# Substitutions in a nanobody modelled against a copper-binding protein

Our target was a copper-binding protein from Pseudomonadota.

Target sequence: MQKRLALAALAATLWLGTVHAQGDDYTDGEVRKVDKANGKITLKHGEIRNLDMPGMTMVFTVTNKAQLDQVQPGDKVSFKAASEGGKMVVIDLRAADVAAKP

Starting nanobody, numbered sequentially along the chain: QVQLVESGGGSVQPGGSLRLSCVVSGYTFRIEQRGWFRQVPGKGLEWVSGIGTETDETYYADSVKGRFTISQDNAKNTVYLQMNSLKPEDTAMYYCAAVVDEDGDGALDQYWGKGTQVTVSS

Folding the sequences together gives this model.
């Protein structure tokens, strides 16, 4: 499919390179539990600077529930967290090596 | 059903102190951790402090470190927040939260109190 070459190259480059270049908002963590039915993830995470949180284990609501299909307990992940609507949320969730795999 | 009830809020002058308490009831099987969050009108929810129920490990946001102390009395299912050297920017609704593992295999939920108001003004 030639459509993939044009869009996928730009999108794949942006997907891999652009998000990688913005790693200052990302936090490293390890998945402890996935609750796909309720859209929640338990993360043993490092310091979350934008929320002033030290490393701990927390339950987050994941805004894009489809990302939960791509992770399992024991996986190392990189994620963006925010405080929205009175909840602690994960607004983007990725495998830890995605940005490092050129 | 898990219920969290905060108390100890009020009005104080800058430099003053308050002690918040939060009693957890409703027959939880396992509380993994408890903590305090706060919300300033017009801002999002901010994490303040936390304590591991079994470990007694304490954690603080940088904005309160050295001024606030979290503690717990597990025999009373109570968590405390001692707030010293209070500043006007500490004015907020303070919420107690508990992270509960109800069946031992990580279906964790967070339960919240209804909040207690802390107002710091001259």
């Amino acid at each position: 499919m030639q459509k993939r070459l044009a869009l996928a190259a730009l999108a794949a480059t942006l997907w891999l390179g652009t998000v990688h270049a913005q790693g200052d908002d990302y936090t490293d963590g390890e998945v402890r539990k996935v609750d796909k039915a309720n859209g929640k993830i338990t993360l043993k995470h490092g310091e979350i600077r934008n929320l002033d949180m030290p490393g701990m284990t927390m339950v987050f609501t994941v805004t894009n529930k489809a990302q939960l299909d791509q992770v399992q307990p024991g996986d190392k992940v990189s994620f963006k967290a925010a405080s929205e609507g009175g909840k602690m949320v994960v607004i983007d969730l990725r495998a830890a090596d995605v940005a490092a795999k050129p | 059903q898990v219920q969290l009830v905060e108390s100890g809020g009020g009005s104080v002058q800058p430099g003053g102190s308050l002690r918040l308490s939060c009693v957890v009831s409703g027959y939880t099987f396992r509380i993994e951790q408890r903590g305090w969050f706060r919300q300033v009108p017009g801002k999002g929810l901010e994490w303040v402090s936390g304590i591991g129920t079994e470990t007694d490990e304490t954690y603080y946001a940088d904005s309160v470190k050295g001024r606030f102390t979290i503690s717990q009395d597990n025999a009373k299912n109570t968590v405390y927040l001692q707030m010293n050297s209070l500043k006007p920017e500490d004015t907020a609704m303070y919420y107690c939260a508990a992270v509960v593992d109800e069946d031992g295999d990580g279906a964790l939920d967070q339960y919240w109190g209804k909040g207690t108001q802390v107002t710091v003004s001259s």

The structures and outcomes we will go through were all computed predictions, with no measured affinities behind them.

## 1. A107Y and D109Q

We began with A107Y and D109Q in the binder's CDR3 loop, and the pair ranked worse than the starting design, our first baseline. A107 had only grazed target K33, and D109 had no consistent partner. The variant could not be placed reliably on the target, so we could neither read its contacts nor blame one substitution. Neither was kept.

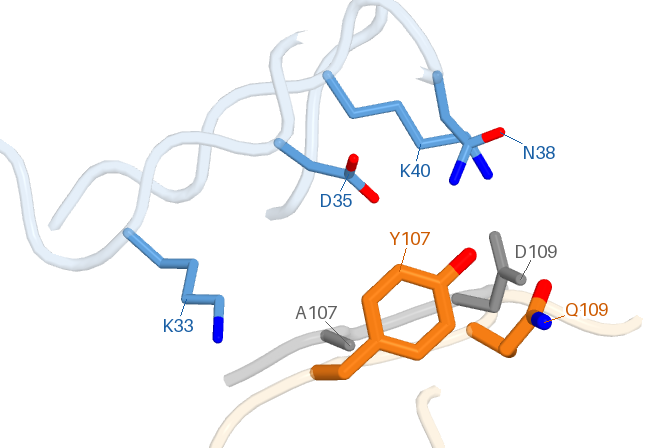
A107Y and D109Q laid onto the earlier design's pose, with old side chains gray, new ones orange, and target K33, D35, N38 and K40 blue. Each close-up shows one of several predicted models, with close polar atoms joined by dashes; the text counts only contacts that most of the models share.

## 2. L108R and D109Q

The next step paired L108R with D109Q, and the predicted effect was negative. In the baseline, CDR3 residue L108 rested against target T42. Arginine put a long, charged side chain in place of that nonpolar contact, which may have been costly. But with two substitutions and an uncertain pose, the cause stayed open, and we kept the baseline.

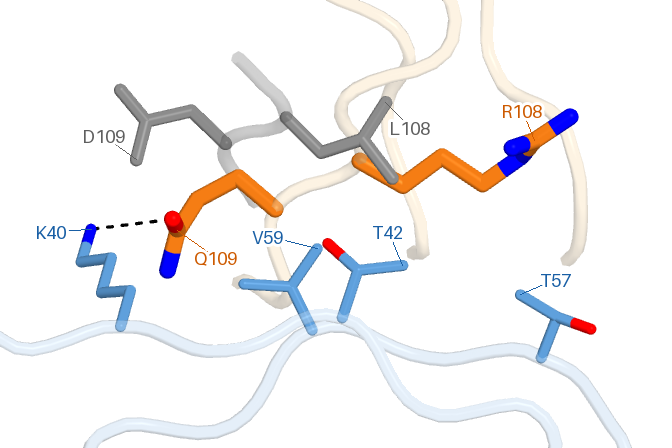
L108R and D109Q, shown with target K40, T42, T57 and V59.

## 3. D109S

What about position 109 by itself? D109S gave a poorer predicted binder and was dropped. Serine kept the side chain small and polar while removing its negative charge. The contacts did not explain the loss, since the aspartate had no steady hold on the target and the variant had no dependable pose.

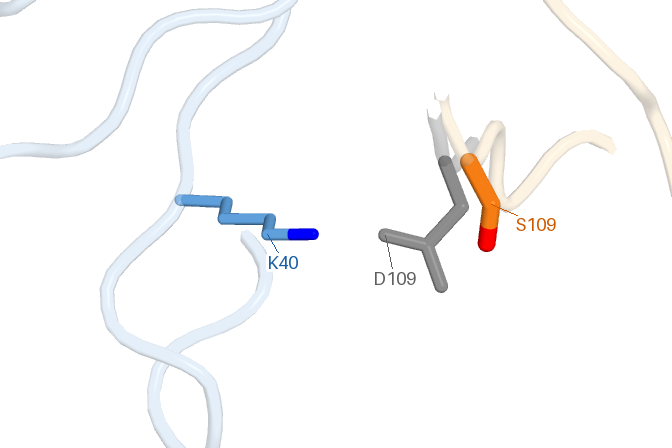
D109S laid onto the earlier design's pose, with target K40.

## 4. D109L

With D109L, the modelled interaction got weaker, and the starting design remained the baseline. Leucine branches at the same carbon as aspartate but is nonpolar, and this variant's placement was also unresolved. Both a polar and a greasy replacement had now lost, suggesting that the carboxylate mattered even without a visible partner.

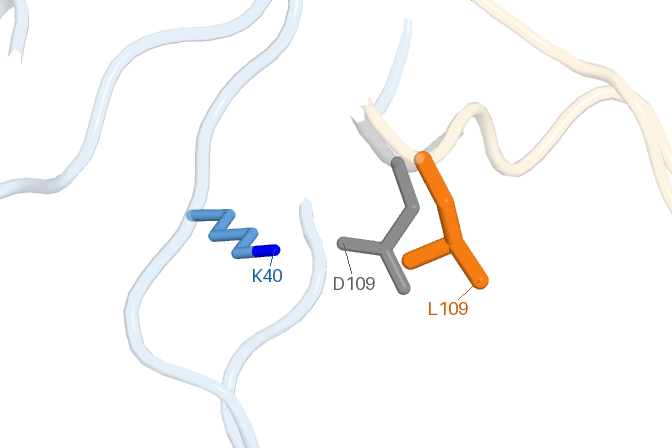
D109L superimposed on the earlier design's pose, with target K40.

## 5. G106Q

A little earlier in CDR3 came G106Q, which ranked better and became the baseline. Glycine had made no lasting contact, whereas glutamine formed a hydrogen bond with target R32. An amide is a natural acceptor for arginine's donor groups, so that bond plausibly explained the gain. The binder's D109 also came near the like charge of target D35, a possible cost that did not cancel the improvement.

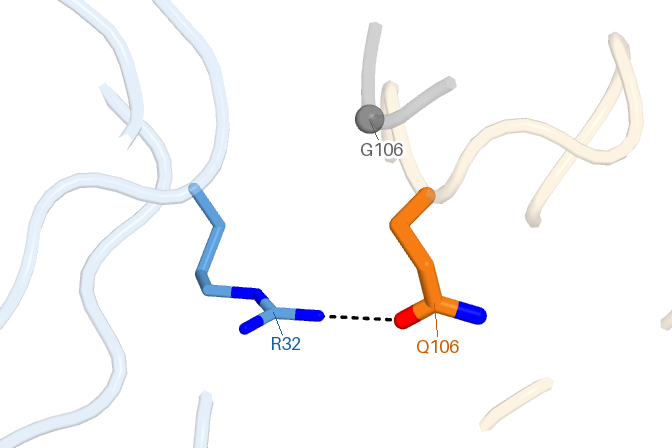
G106Q and target R32, with the old binder laid onto the new pose.

## 6. Y59L and A107R

This step combined Y59L in CDR2 with A107R in CDR3, and it ranked worse. In the baseline, the binder's Y59 lay against target P54, and its A107 against target K33. Leucine removed an aromatic face from beside the proline, while arginine added positive charge near a lysine. Either could have hurt, but the variant gave no trustworthy pose to check, and both were discarded.

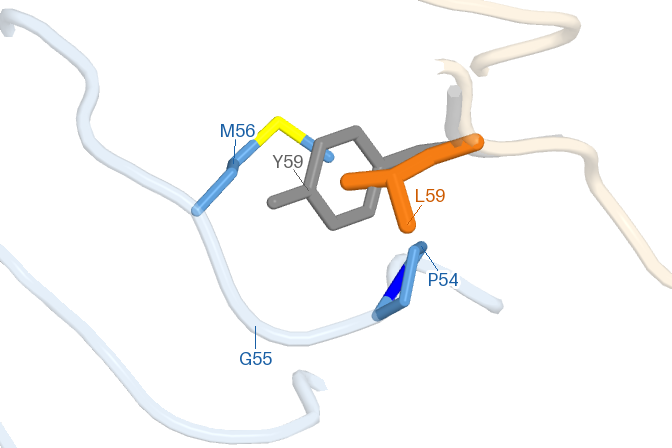
Y59L, shown with target P54, G55 and M56.

## 7. D109Q

D109Q was then tried alone, and the predicted effect was strongly negative. In this baseline, D109 formed a salt bridge with target K33, despite lying near target D35. Glutamine can make hydrogen bonds but has no charge to pair with lysine. Although the new contacts could not be resolved, we could infer that the aspartate's contribution outweighed any repulsion. It stayed.

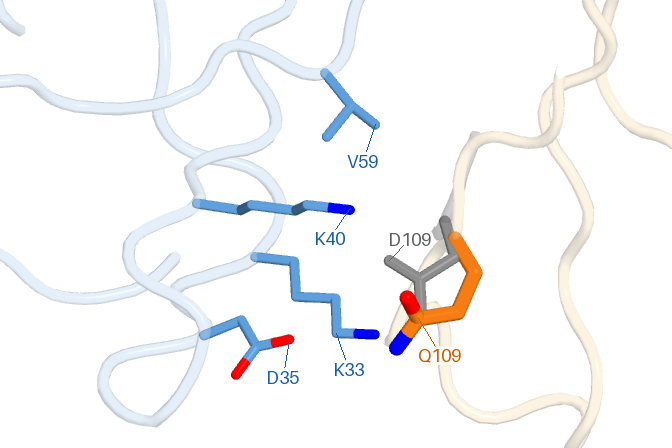
D109Q laid onto the earlier design's pose, with target K33, D35, K40 and V59.

## 8. A107M, L108K and D109N

Three neighbours changed together, A107M, L108K and D109N, producing a far poorer predicted binder. Previously, A107 and D109 had engaged target K33, while L108 touched target T42 and made a backbone hydrogen bond to it. Removing an acid and adding a lysine probably suited this lysine-bearing patch badly. No reliable pose emerged to test that idea, and the baseline stood.

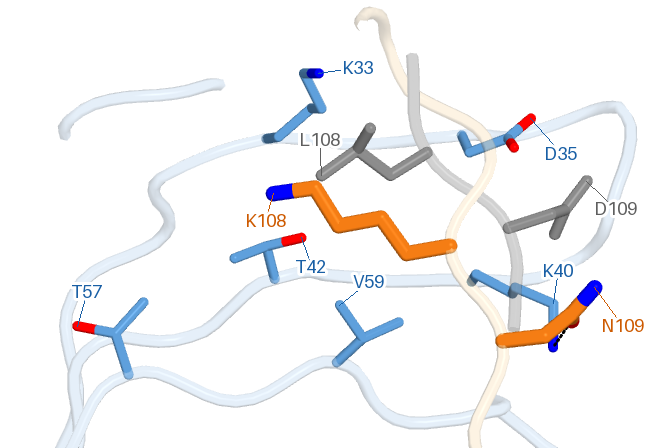
L108K and D109N, shown with target K33, D35, K40, T42, T57 and V59.

## 9. Q33E

Over in CDR1, Q33E left the ranking about the same. Glutamine had made a hydrogen bond to the backbone of target T57, while glutamate only brushed target M56 and T57. Elsewhere, the close approach of binder D109 to target D35 disappeared. Perhaps these effects offset each other, or perhaps neither mattered much. The substitution was not adopted at this step.

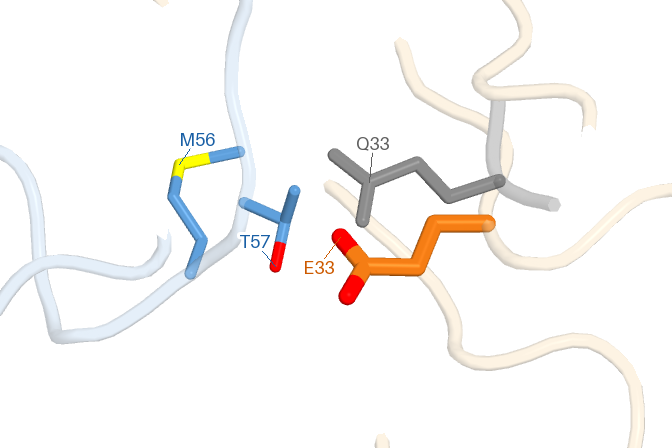
Q33E, shown with target M56 and T57.

## 10. Q33E, G52K and A107Q

Q33E was next combined with G52K in CDR2 and A107Q in CDR3, and the modelled interaction got much stronger. All three entered the baseline. Their own contacts explained little: E33 skimmed target M56 and T57, K52 had no more of a steady partner than glycine had, and Q107 leaned on target K33 as alanine had.

Now consider the rest of CDR3. Binder V99 gained packing against target T57, binder Q106 gained a backbone hydrogen bond to target R32, and the backbone of binder L108 bonded to that of R32. Binder D109 also no longer sat close to target D35. The loop seemed to have seated itself better. Since Q33E alone had been neutral, the gain presumably needed G52K, A107Q or both, but no variant separated them.

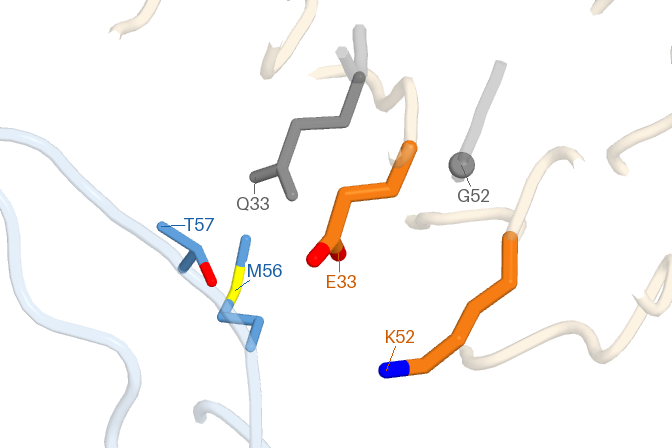
Q33E and G52K, shown with target M56 and T57.

## 11. E33F

E33F, in CDR1, ranked far worse than the new baseline and was set aside. Glutamate had made only glancing contact with target M56 and T57, yet with phenylalanine the complex could not be modelled with confidence. Glutamine and glutamate had both been tolerated, so the ring may have been too bulky or too nonpolar. A light contact did not mean that a position was free to change.

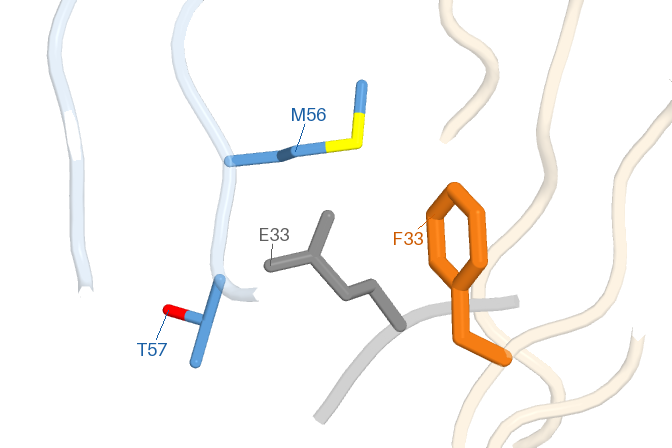
E33F, shown with target M56 and T57.

## 12. V99A, D109G and Q110Y

For the CDR3 substitutions V99A, D109G and Q110Y, the predicted effect was sharply negative. V99 had rested on target T57, and D109 had packed and paired its charge with target K33. Q110 had lain against target M58 and V59, with a hydrogen bond to the V59 backbone. Trimming the valine, deleting the acid and replacing the amide put all of these at risk. The pose was uncertain, the blame could not be divided, and none was kept.

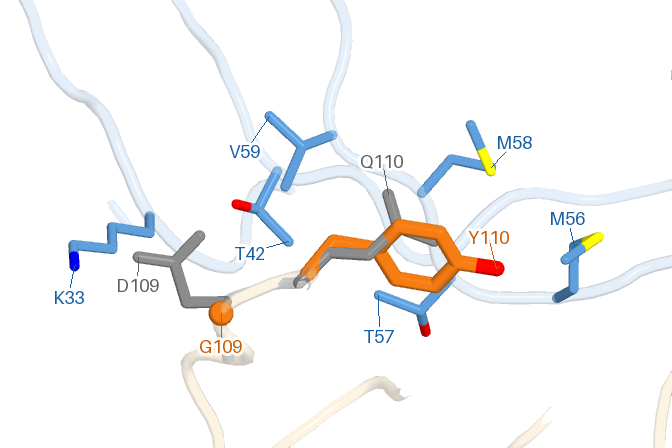
Q110Y and D109G laid onto the earlier design's pose, with target K33, T42, M56, T57, M58 and V59.

## 13. Q107D and L108M

Q107D with L108M made a poorer predicted binder, leaving the baseline unchanged. Notice that D107 still touched target K33 and even added a salt bridge to it. M108, however, retained only the backbone hydrogen bond to target T42, losing leucine's packing on target R32 and T57 and its backbone pairing with R32. Binder Q106 lost its backbone bond to R32 as well. Apparently the extra charge pair did not repay those losses.

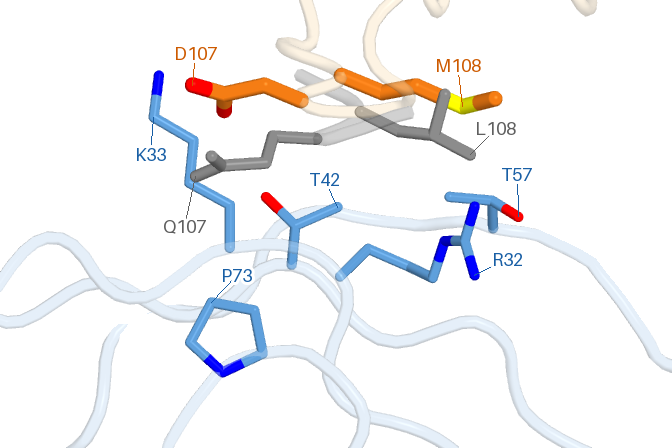
L108M and Q107D, shown with target R32, K33, T42, T57 and P73.

## 14. D109L

D109L was tried on the current baseline, and the modelled interaction got much weaker. Here the aspartate lay against target K33 and formed a salt bridge with it. Leucine could in principle touch the lysine's hydrocarbon stem, but could not complement its charge, a likely reason for the drop. The variant found no convincing placement, and D109 was retained.

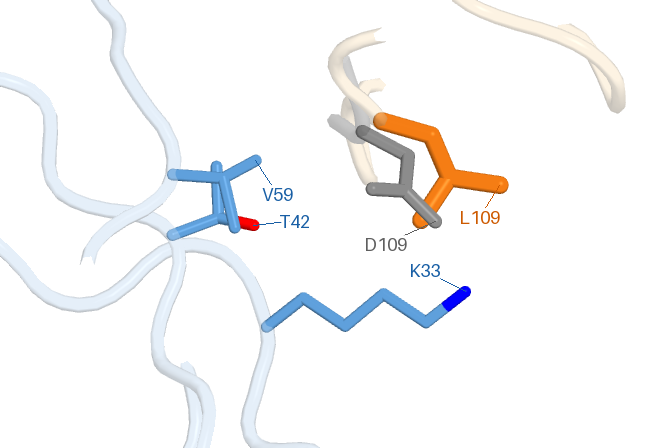
D109L, shown with target K33, T42 and V59.

## 15. E33Y and L108T

Together, E33Y and L108T ranked far worse, and neither was carried forward. Tyrosine put a ring where glutamate had lightly met target M56 and T57, echoing E33F. Threonine offered less nonpolar surface where leucine had packed against target R32 and T57 and made backbone bonds to target R32 and T42. Either substitution might have been responsible, and the pose was too doubtful to tell us more.

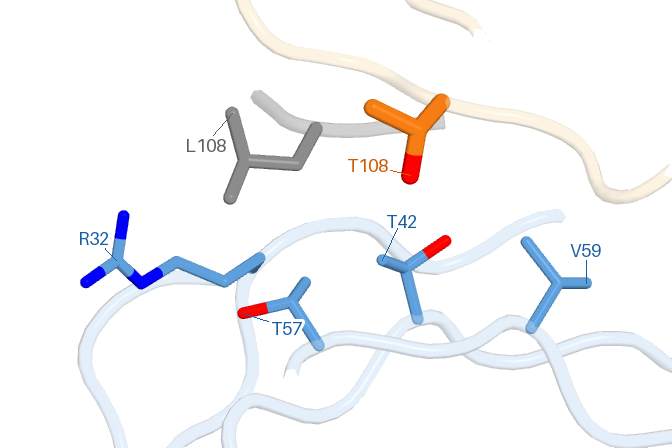
L108T, shown with target R32, T42, T57 and V59.

## 16. Y59N and L108F

Y59N in CDR2 and L108F in CDR3 gave a better predicted binder, which became the baseline. N59 still rested on target P54, so that contact did not require a ring. F108 kept the backbone hydrogen bond to target T42 and the packing against target T57, but gave up leucine's contacts with target R32. Binder D109 lost its packing on target K33 while keeping the salt bridge.

Phenylalanine's broad face may have suited the methyl group of T57. Still, the contacts did not clearly explain the gain, and neither substitution was tested alone.

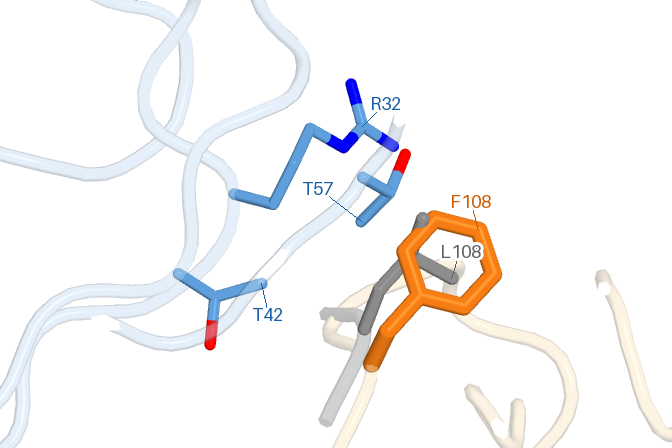
L108F, shown with target R32, T42 and T57.

## 17. F108I and D109E

With F108I and D109E, the predicted effect was strongly negative, so the baseline held. Isoleucine replaced the ring beside target T57 with a side chain branched close to the backbone. Glutamate kept the charge that had paired with target K33 but carried it one carbon farther out. Preserving charge and nonpolar character was not enough, which suggested that shape mattered at one or both sites, though no reliable pose showed how.

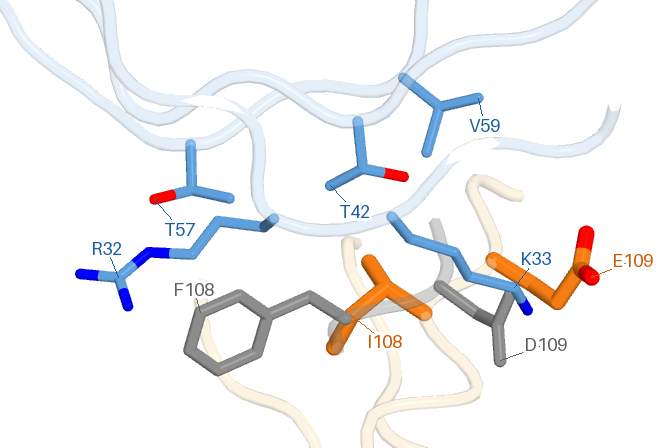
F108I and D109E, shown with target R32, K33, T42, T57 and V59.

## What this target wanted from a binder

The best design overall came from step 16. It carried Q33E, G52K, Y59N, G106Q, A107Q and L108F, ranked far better than the start, and had a confidently predicted interface.

Final sequence: QVQLVESGGGSVQPGGSLRLSCVVSGYTFRIEERGWFRQVPGKGLEWVSGIKTETDETNYADSVKGRFTISQDNAKNTVYLQMNSLKPEDTAMYYCAAVVDEDGDQQFDQYWGKGTQVTVSS

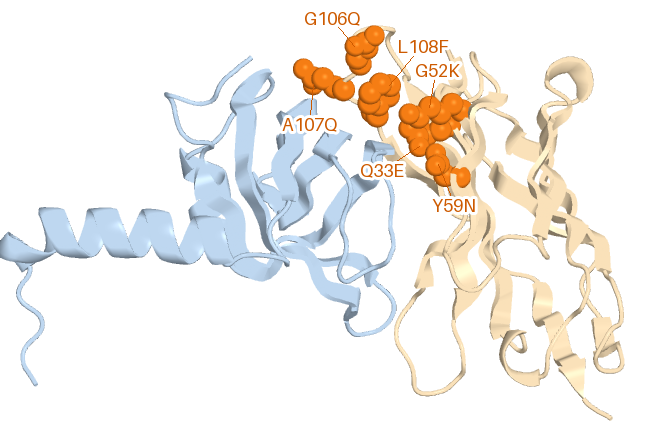
The whole final complex, with the target pale blue, the binder pale orange, and side chains that differ from the start as orange spheres.

So what should we take away? The predictions favored a CDR3 stretch fitted to the target's strands. It offered glutamine at 106 to hydrogen-bond with target R32, and glutamine at 107 to lie against target K33. At 108, leucine or phenylalanine packed against target T57 while the backbone bonded to target T42. Aspartate at 109, paired with target K33, was the best-supported preference, since every variant replacing it ranked worse, even before that salt bridge appeared. Glutamine at 110 reached the backbone of target V59.

The binder's framework supplied largely nonpolar packing: F37, L45, W47 and W112 between them covered target M53, P54, M56, M58, G86 and M88. Binder L45 and D62 also made backbone hydrogen bonds to target S83 and D52, respectively, the latter despite like charges. None of these binder positions was varied, so their preferences remained untested.

The predictions argued against aromatic rings at binder position 33, where glutamine or glutamate served, and against trading the loop's packing and backbone bonds for an extra salt bridge. They also disfavored positive charges at binder positions 107 and 108, although those were only tried alongside other substitutions.